User: The target is the polysialic acid capsule synthesis protein KpsF from Enterobacteriaceae.

Target sequence: MFLPVQLDASFKTVIQRITSGCQGMVMVEDAEGGLAGIITDGDLRRFMEKEDSLTSATAAQMMTREPLTLPEDTMIIEAEEKMQKHRVSTLLVTNKANKVTGLVRIFD

Starting minibinder: QPRVLIPRVLLENLADPDDLREALRRQLRDADGNPVDADVRVLRVSRDRDSVTVEFRRGGRTFEVEAFRPRRAQ

Structure prediction before any mutation:
């Protein structure tokens, strides 16, 4: 199910969530429960290539800030166009309070 | 103007997957207001987690939409 991590989540926790989630990514929440960023398999690989030790690494250090999102009530054709334009297959849905309320994925 | 389903509408229809599917089909319109010919399937409903997952097939593509209630701040 959808289980975000906090900004201070450990590297181990992030790996476990990405693995158990089967979506190749995990959402990072800020202190208000809003969307702070995402961590993908690519973000993990890039972080690991730059760091010698992972024991003190946090989600905030690993994440991509300002991820692409959709507002609620987005038409499916608009979501498809945005995913094609940015070459992504998954987008998070946020409400006006910047909280994640959904996820849209495309399969070919 | 009808919309792609966003969490509020999906969560309001958690009682019966068949009712949810039909409600979704009635609300699907294109930008011009015409009905959209899309196959709709409810994949999962979780009342304990306030979530629903729906699959749309449109124009040879498959979309999966998961809607859930956000965590409370605290």
């Amino acid at each position: 199910m959808f289980l975000p991590v906090q900004l201070d989540a450990s590297f181990k926790t992030v790996i476990q969530r990405i693995t158990s989630g089967c979506q190749g990514m995990v959402m990072v929440e800020d202190a208000e429960g809003g969307l702070a960023g995402i961590i993908t398999d690519g973000d993990l690989r890039r972080f690991m290539e730059k760091e010698d030790s992972l024991t003190s690494a946090t989600a905030a250090q690993m994440m991509t800030r300002e991820p692409l999102t959709l507002p609620e009530d987005t038409m499916i054709i608009e979501a498809e166009e945005k995913m094609q334009k940015h070459r992504v297959s998954t987008l998070l849905v946020t409400n006006k309070a910047n909280k994640v309320t959904g996820l849209v994925r495309i399969f070919d | 103007q009808p919309r792609v389903l966003i969490p509020r509408v999906l969560l309001e229809n958690l009682a019966d997957p068949d009712d949810l599917r039909e409600a979704l089909r009635r609300q699907l319109r294109d930008a011009d207001g015409n009905p959209v010919d899309a196959d709709v399937r409810v994949l999962r409903v979780s009342r304990d987690r306030d979530s629903v997952t729906v699959e749309f097939r449109r124009g040879g593509r498959t979309f999966e939409v998961e809607a859930f209630r956000p965590r409370r701040a605290q």

Expert: All structures and binding outcomes here are computed, not measured.

User: What happens if the binder takes R to E at position 3, R to M at 49, T to I at 62 and E to L at 66?

Expert: The mutant ranks about level, so the parent stays. Binder positions 62 and 66 keep their backbone hydrogen bonds to target F107 and L103, which may explain their tolerance. M49 still meets target M1, while E3 loses the contact with target D73.

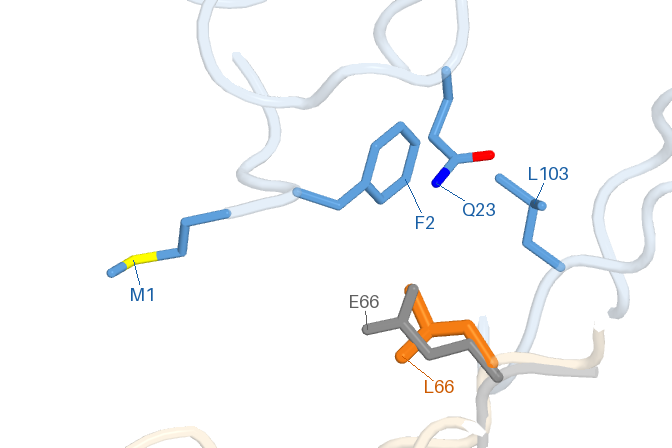
E to L at position 66 near target L103, with the old side chain gray, the new one orange and target residues blue. Each close-up shows one of several predicted models, with close polar atoms joined by dashes; the description keeps to bonds found in a majority of the models.

User: And E to V at position 64 with R to H at 71?

Expert: The modelled interaction is essentially unchanged, and the parent is kept. Salt bridges to target R105 and E29 disappear, suggesting neither is essential. Binder V64 preserves the backbone bond to R105.

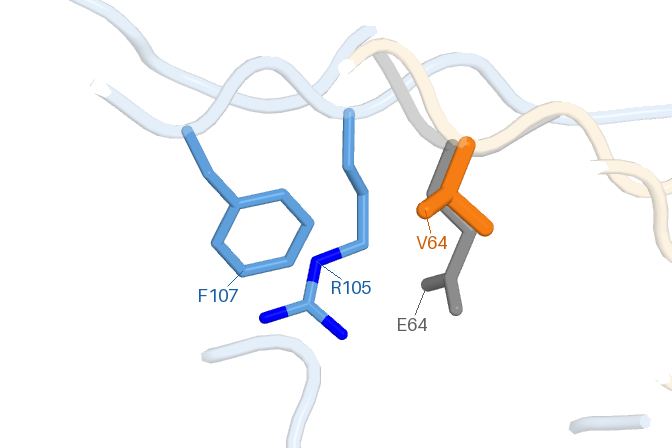
E to V at position 64, with target R105 and F107.

User: What about I to K at position 6 and A to P at 67?

Expert: This ranks far worse, with no reliable placement on the target. Binder I6 lay against target E72 and V93, and lysine may suit the valine poorly. Proline could also distort the binder's third strand, which pairs with the target.

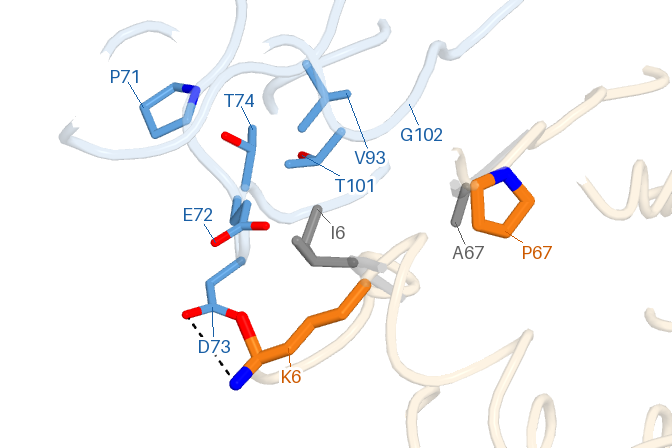
I to K at position 6 and A to P at 67, with target E72, V93, T101 and G102.

User: How do V to L at position 4 and F to L at 63 fare?

Expert: The modelled interaction gets stronger, making this the new parent. In the binder's third strand, L63 keeps phenylalanine's contacts with target I76, E80 and I106 and adds V104, perhaps fitting that largely hydrophobic patch better. Loop residue L4 only grazes the target here, without valine's backbone bond to target T74. Neither substitution can be credited alone.

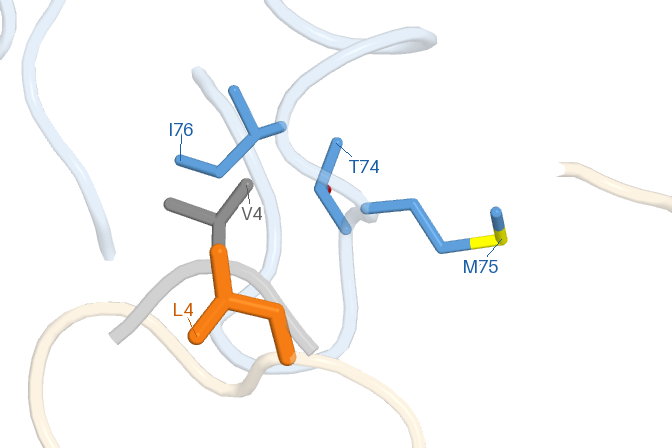
V to L at position 4, with target T74, M75 and I76.

User: What of L to F at position 28, F to N at 56, T to F at 62 and P to Q at 70?

Expert: They are expected to hurt badly. Binder N56 trades a hydrophobic contact with target I76 for a hydrogen bond to target E80, and Q70 largely gives up proline's hold on target K99 and T101. New contacts from binder F28 to target I76 and binder F62 to target D108 apparently cannot compensate.

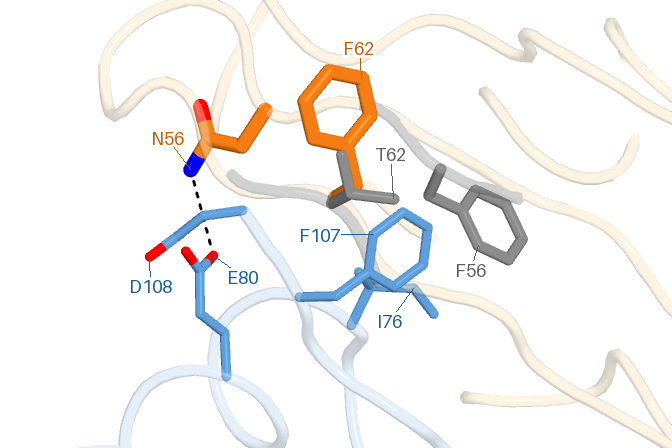
T to F at position 62 and F to N at 56, with target I76, E80, F107 and D108.

User: Suppose we take L to A at position 5, I to L at 6, P to A at 7 and S to R at 51?

Expert: That is computed to be favorable, and the mutant becomes the parent. Binder A5 adds a backbone bond to target E72, which also gains a salt bridge from binder R8 and contact with binder L4. L6 and A7 make no steady contact, and R51 just brushes target F2. The altered first helix may seat the neighboring loop better.

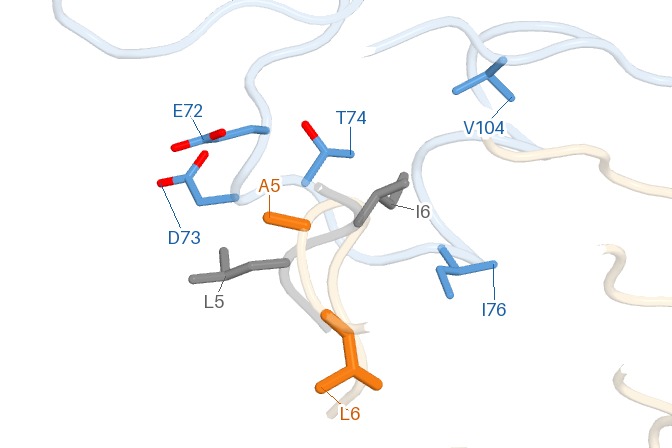
L to A at position 5 and I to L at 6, with target E72, T74 and V104.

User: Then Q to Y at position 1, L to K at 4, F to M at 56 and A to L at 67?

Expert: The ranking falls sharply, and the pose is uncertain. In the parent, binder L4 nestles among target L70, I76, A79, V93 and V104. Burying a charge there is a plausible cause, though the parent's contacts from Q1 to target M75 and F56 to target I76 are also at stake.

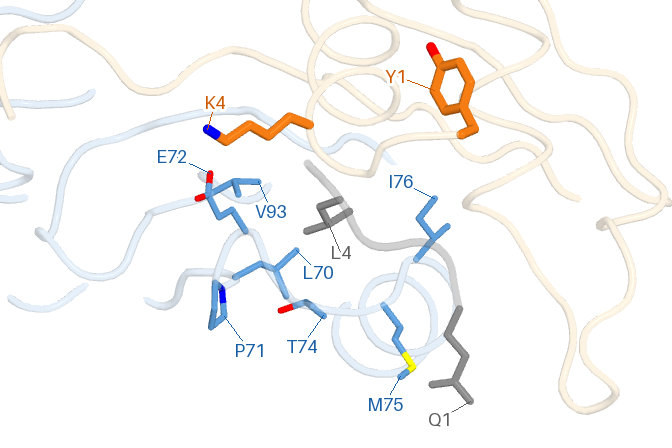
L to K at position 4 and Q to Y at 1, laid onto the parent's pose, with target L70, M75, I76 and V93.

User: How about L to F at position 10 with G to R at 60?

Expert: The modelled interaction gets much weaker. Binder F10 newly reaches target V93 and G102, while R60 hardly meets the target. The pose shifts and the binder's first three residues lose contacts, possibly displaced by the added bulk.

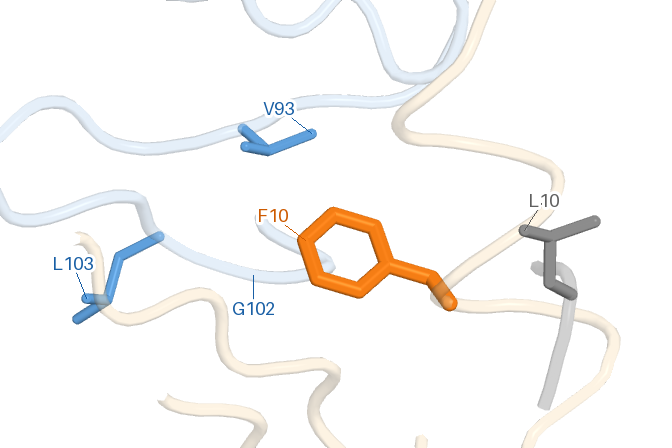
L to F at position 10, with the parent laid onto the new pose, near target V93, G102 and L103.

User: And R to M at position 8, R to L at 44, A to R at 67 and Q to L at 74?

Expert: This mutant ranks worse. Binder R67 takes over R8's salt bridge to target E72 and hydrogen-bonds to target T101, but binder L4 and A5 lose their packing against E72. Binder L44 and L74 make no steady contact. The relocated bridge seems an inadequate replacement.

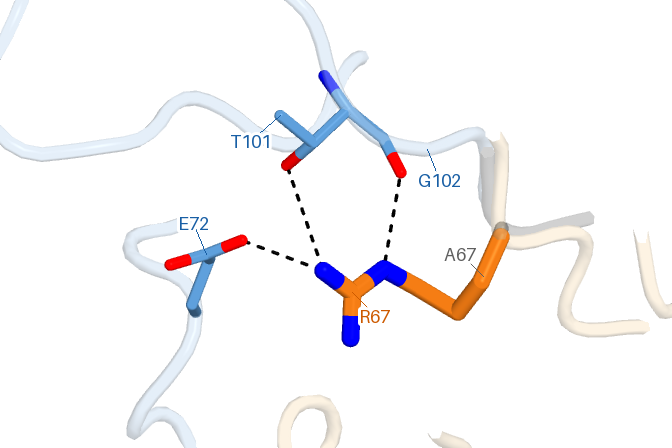
A to R at position 67, with target E72, T101 and G102.

User: What about R to Y at position 44, F to T at 56, F to W at 68 and R to M at 69?

Expert: The set is computed to be strongly unfavorable. Binder W68 touches more than phenylalanine did, adding target F2, L92 and L103, while T56 leaves target I76 for I77 and E80. Binder positions 44 and 69 stay off the interface. Binder R3 and L4 lose contacts, which may outweigh the gains.

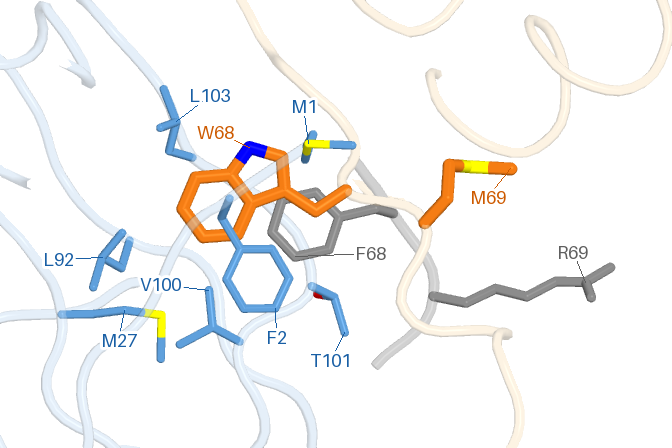
F to W at position 68 and R to M at 69, with target F2, L92, V100 and L103.

User: What follows from Q to V at position 1, L to V at 4, A to D at 5 and A to F at 67?

Expert: A large drop in the ranking. Binder V4 loses leucine's hydrophobic contacts, V1 lets go of target M75, and D5 sits near target E72, where like charges probably repel. Binder F67 adds little contact.

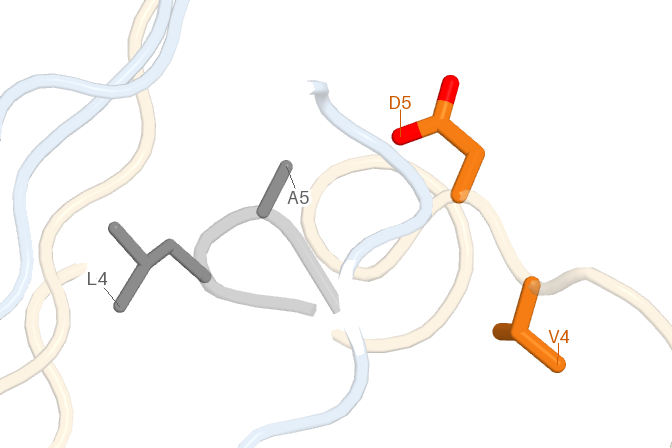
L to V at position 4 and A to D at 5, with the parent laid onto the new pose and no target residue close enough to draw.

User: And P to W at position 2, G to Y at 60, L to E at 63 and Q to K at 74?

Expert: These are expected to hurt greatly, and no dependable pose emerges. Binder E63 would put a negative charge beside target E80 and the hydrophobic V104 and I106. Replacing binder P2 might also disturb its backbone bond to target I76.

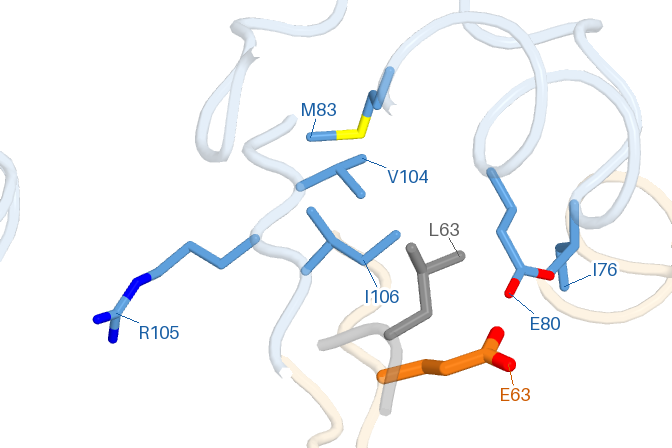
L to E at position 63, laid onto the parent's pose, with target E80, V104 and I106.

User: How does R to P at position 3 do with L to F at 10?

Expert: It ranks far below the parent. Binder P3 loses arginine's hydrogen bond to target D73 and its contacts with T74 and M75, and neighboring loop contacts go too. Binder F10 makes no steady contact here, but it also appeared in an earlier poor mutant, so proline may not be solely responsible.

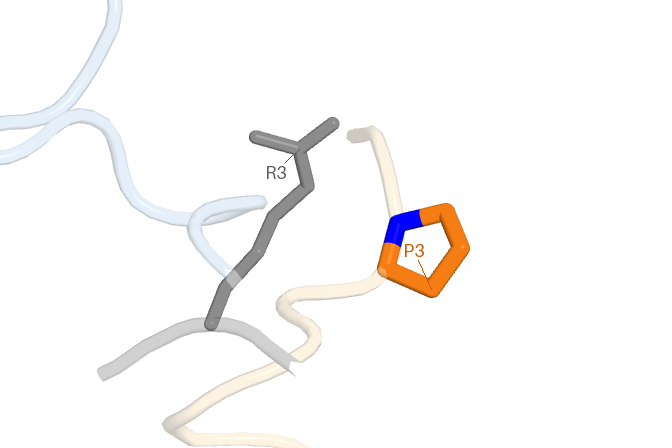
R to P at position 3, with the parent laid onto the new pose and no target residue close enough to draw.

User: What about L to V at position 4, A to L at 5, R to N at 8 and R to S at 51?

Expert: The modelled interaction gets weaker. Binder V4 only skims the target, L5 and N8 lose the bonds to target E72, and S51 leaves target F2. Three of these restore starting residues and presumably undo some of the earlier gains.

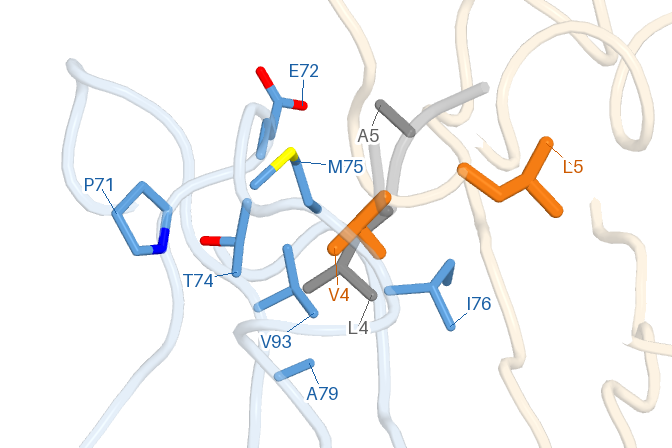
L to V at position 4 and A to L at 5, with target E72, T74, I76 and V93.

User: And L to I at position 4, L to V at 43, G to R at 60 and A to P at 67?

Expert: The result is computed to be very unfavorable, with no trustworthy pose. Proline again interrupts the binder's pairing strand, and isoleucine may fit the target pocket around V93 differently from leucine. Binder positions 43 and 60 had little or no contact to lose.

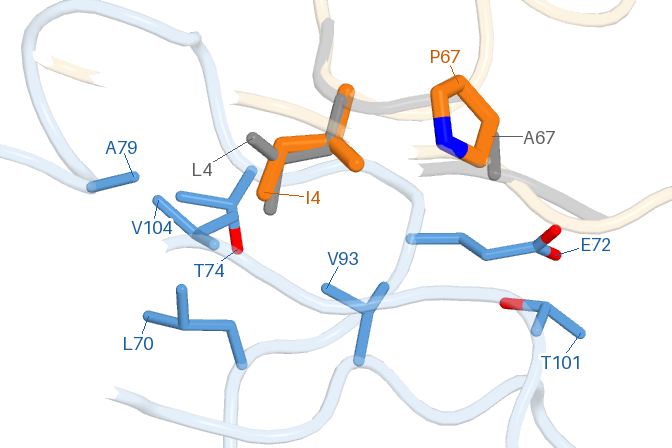
L to I at position 4 and A to P at 67, with target L70, V93, T101 and V104.

User: What of Q to Y at position 1, F to M at 56, T to M at 62 and F to N at 68?

Expert: The mutant ranks much worse and cannot be placed reliably. All four positions touch the target in the parent. Small, polar asparagine probably cannot replace binder F68's ring against target V100, T101 and G102, though its effect is not isolated.

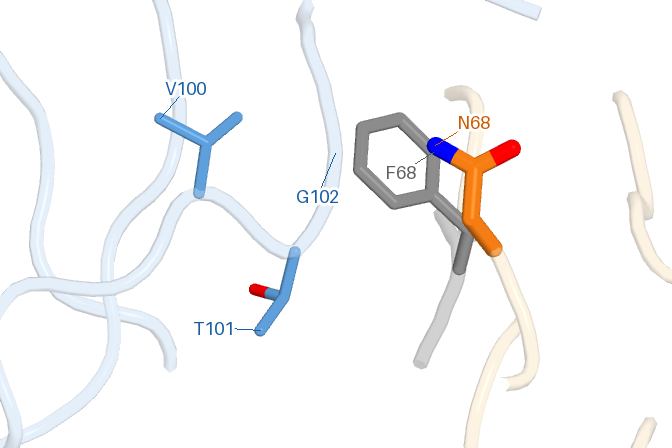
F to N at position 68, with target V100, T101 and G102.

User: And Q to N at position 1, R to E at 8, R to K at 44 and L to Y at 63?

Expert: The modelled interaction weakens greatly, and the pose moves. Binder Y63 hydrogen-bonds to target E80 but loses V104. Binder N1 leaves target M75, K44 stays out of contact, and E8 loses the salt bridge to target E72, which it may now repel.

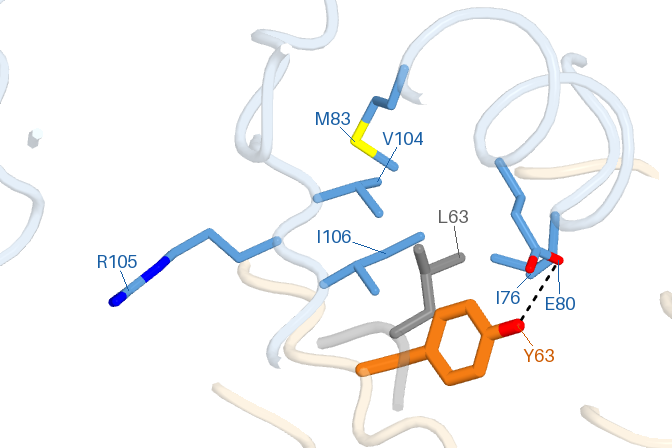
L to Y at position 63, with target I76, E80, V104 and I106.

User: Which design is best overall?

Expert: The current parent, which ranks far better than the start and has a confidently predicted interface. It carries V to L at position 4, L to A at 5, I to L at 6, P to A at 7, S to R at 51 and F to L at 63.

Final sequence: QPRLALARVLLENLADPDDLREALRRQLRDADGNPVDADVRVLRVSRDRDRVTVEFRRGGRTLEVEAFRPRRAQ

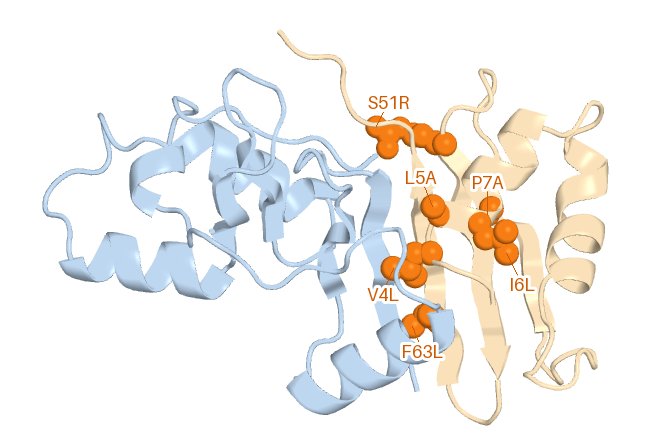
The final complex, with the target pale blue, the binder pale orange and side chains that differ from the start as orange spheres.

User: What does this target want from a binder?

Expert: The predictions favor two anchors, though combined substitutions leave individual preferences inferred. One is binder strand 62 to 68, backbone-paired with target T101 to F107, with leucine at 63 against V104 and I106, a small residue at 67 and phenylalanine at 68. Positions 62, 64 and 66 tolerate some aliphatic replacements.

The other is the binder's opening loop and helix along target E72 to I76, with leucine at 4 in the hydrophobic pocket, alanine at 5 and arginine at 8 facing E72. Binder F56 covers target I76 nearby.

The predictions disfavor proline at binder positions 3 and 67, charge at 4 and 63, acids near target E72, polar replacements at 56 and 68, and extra bulk that gains contacts while loosening the opening loop.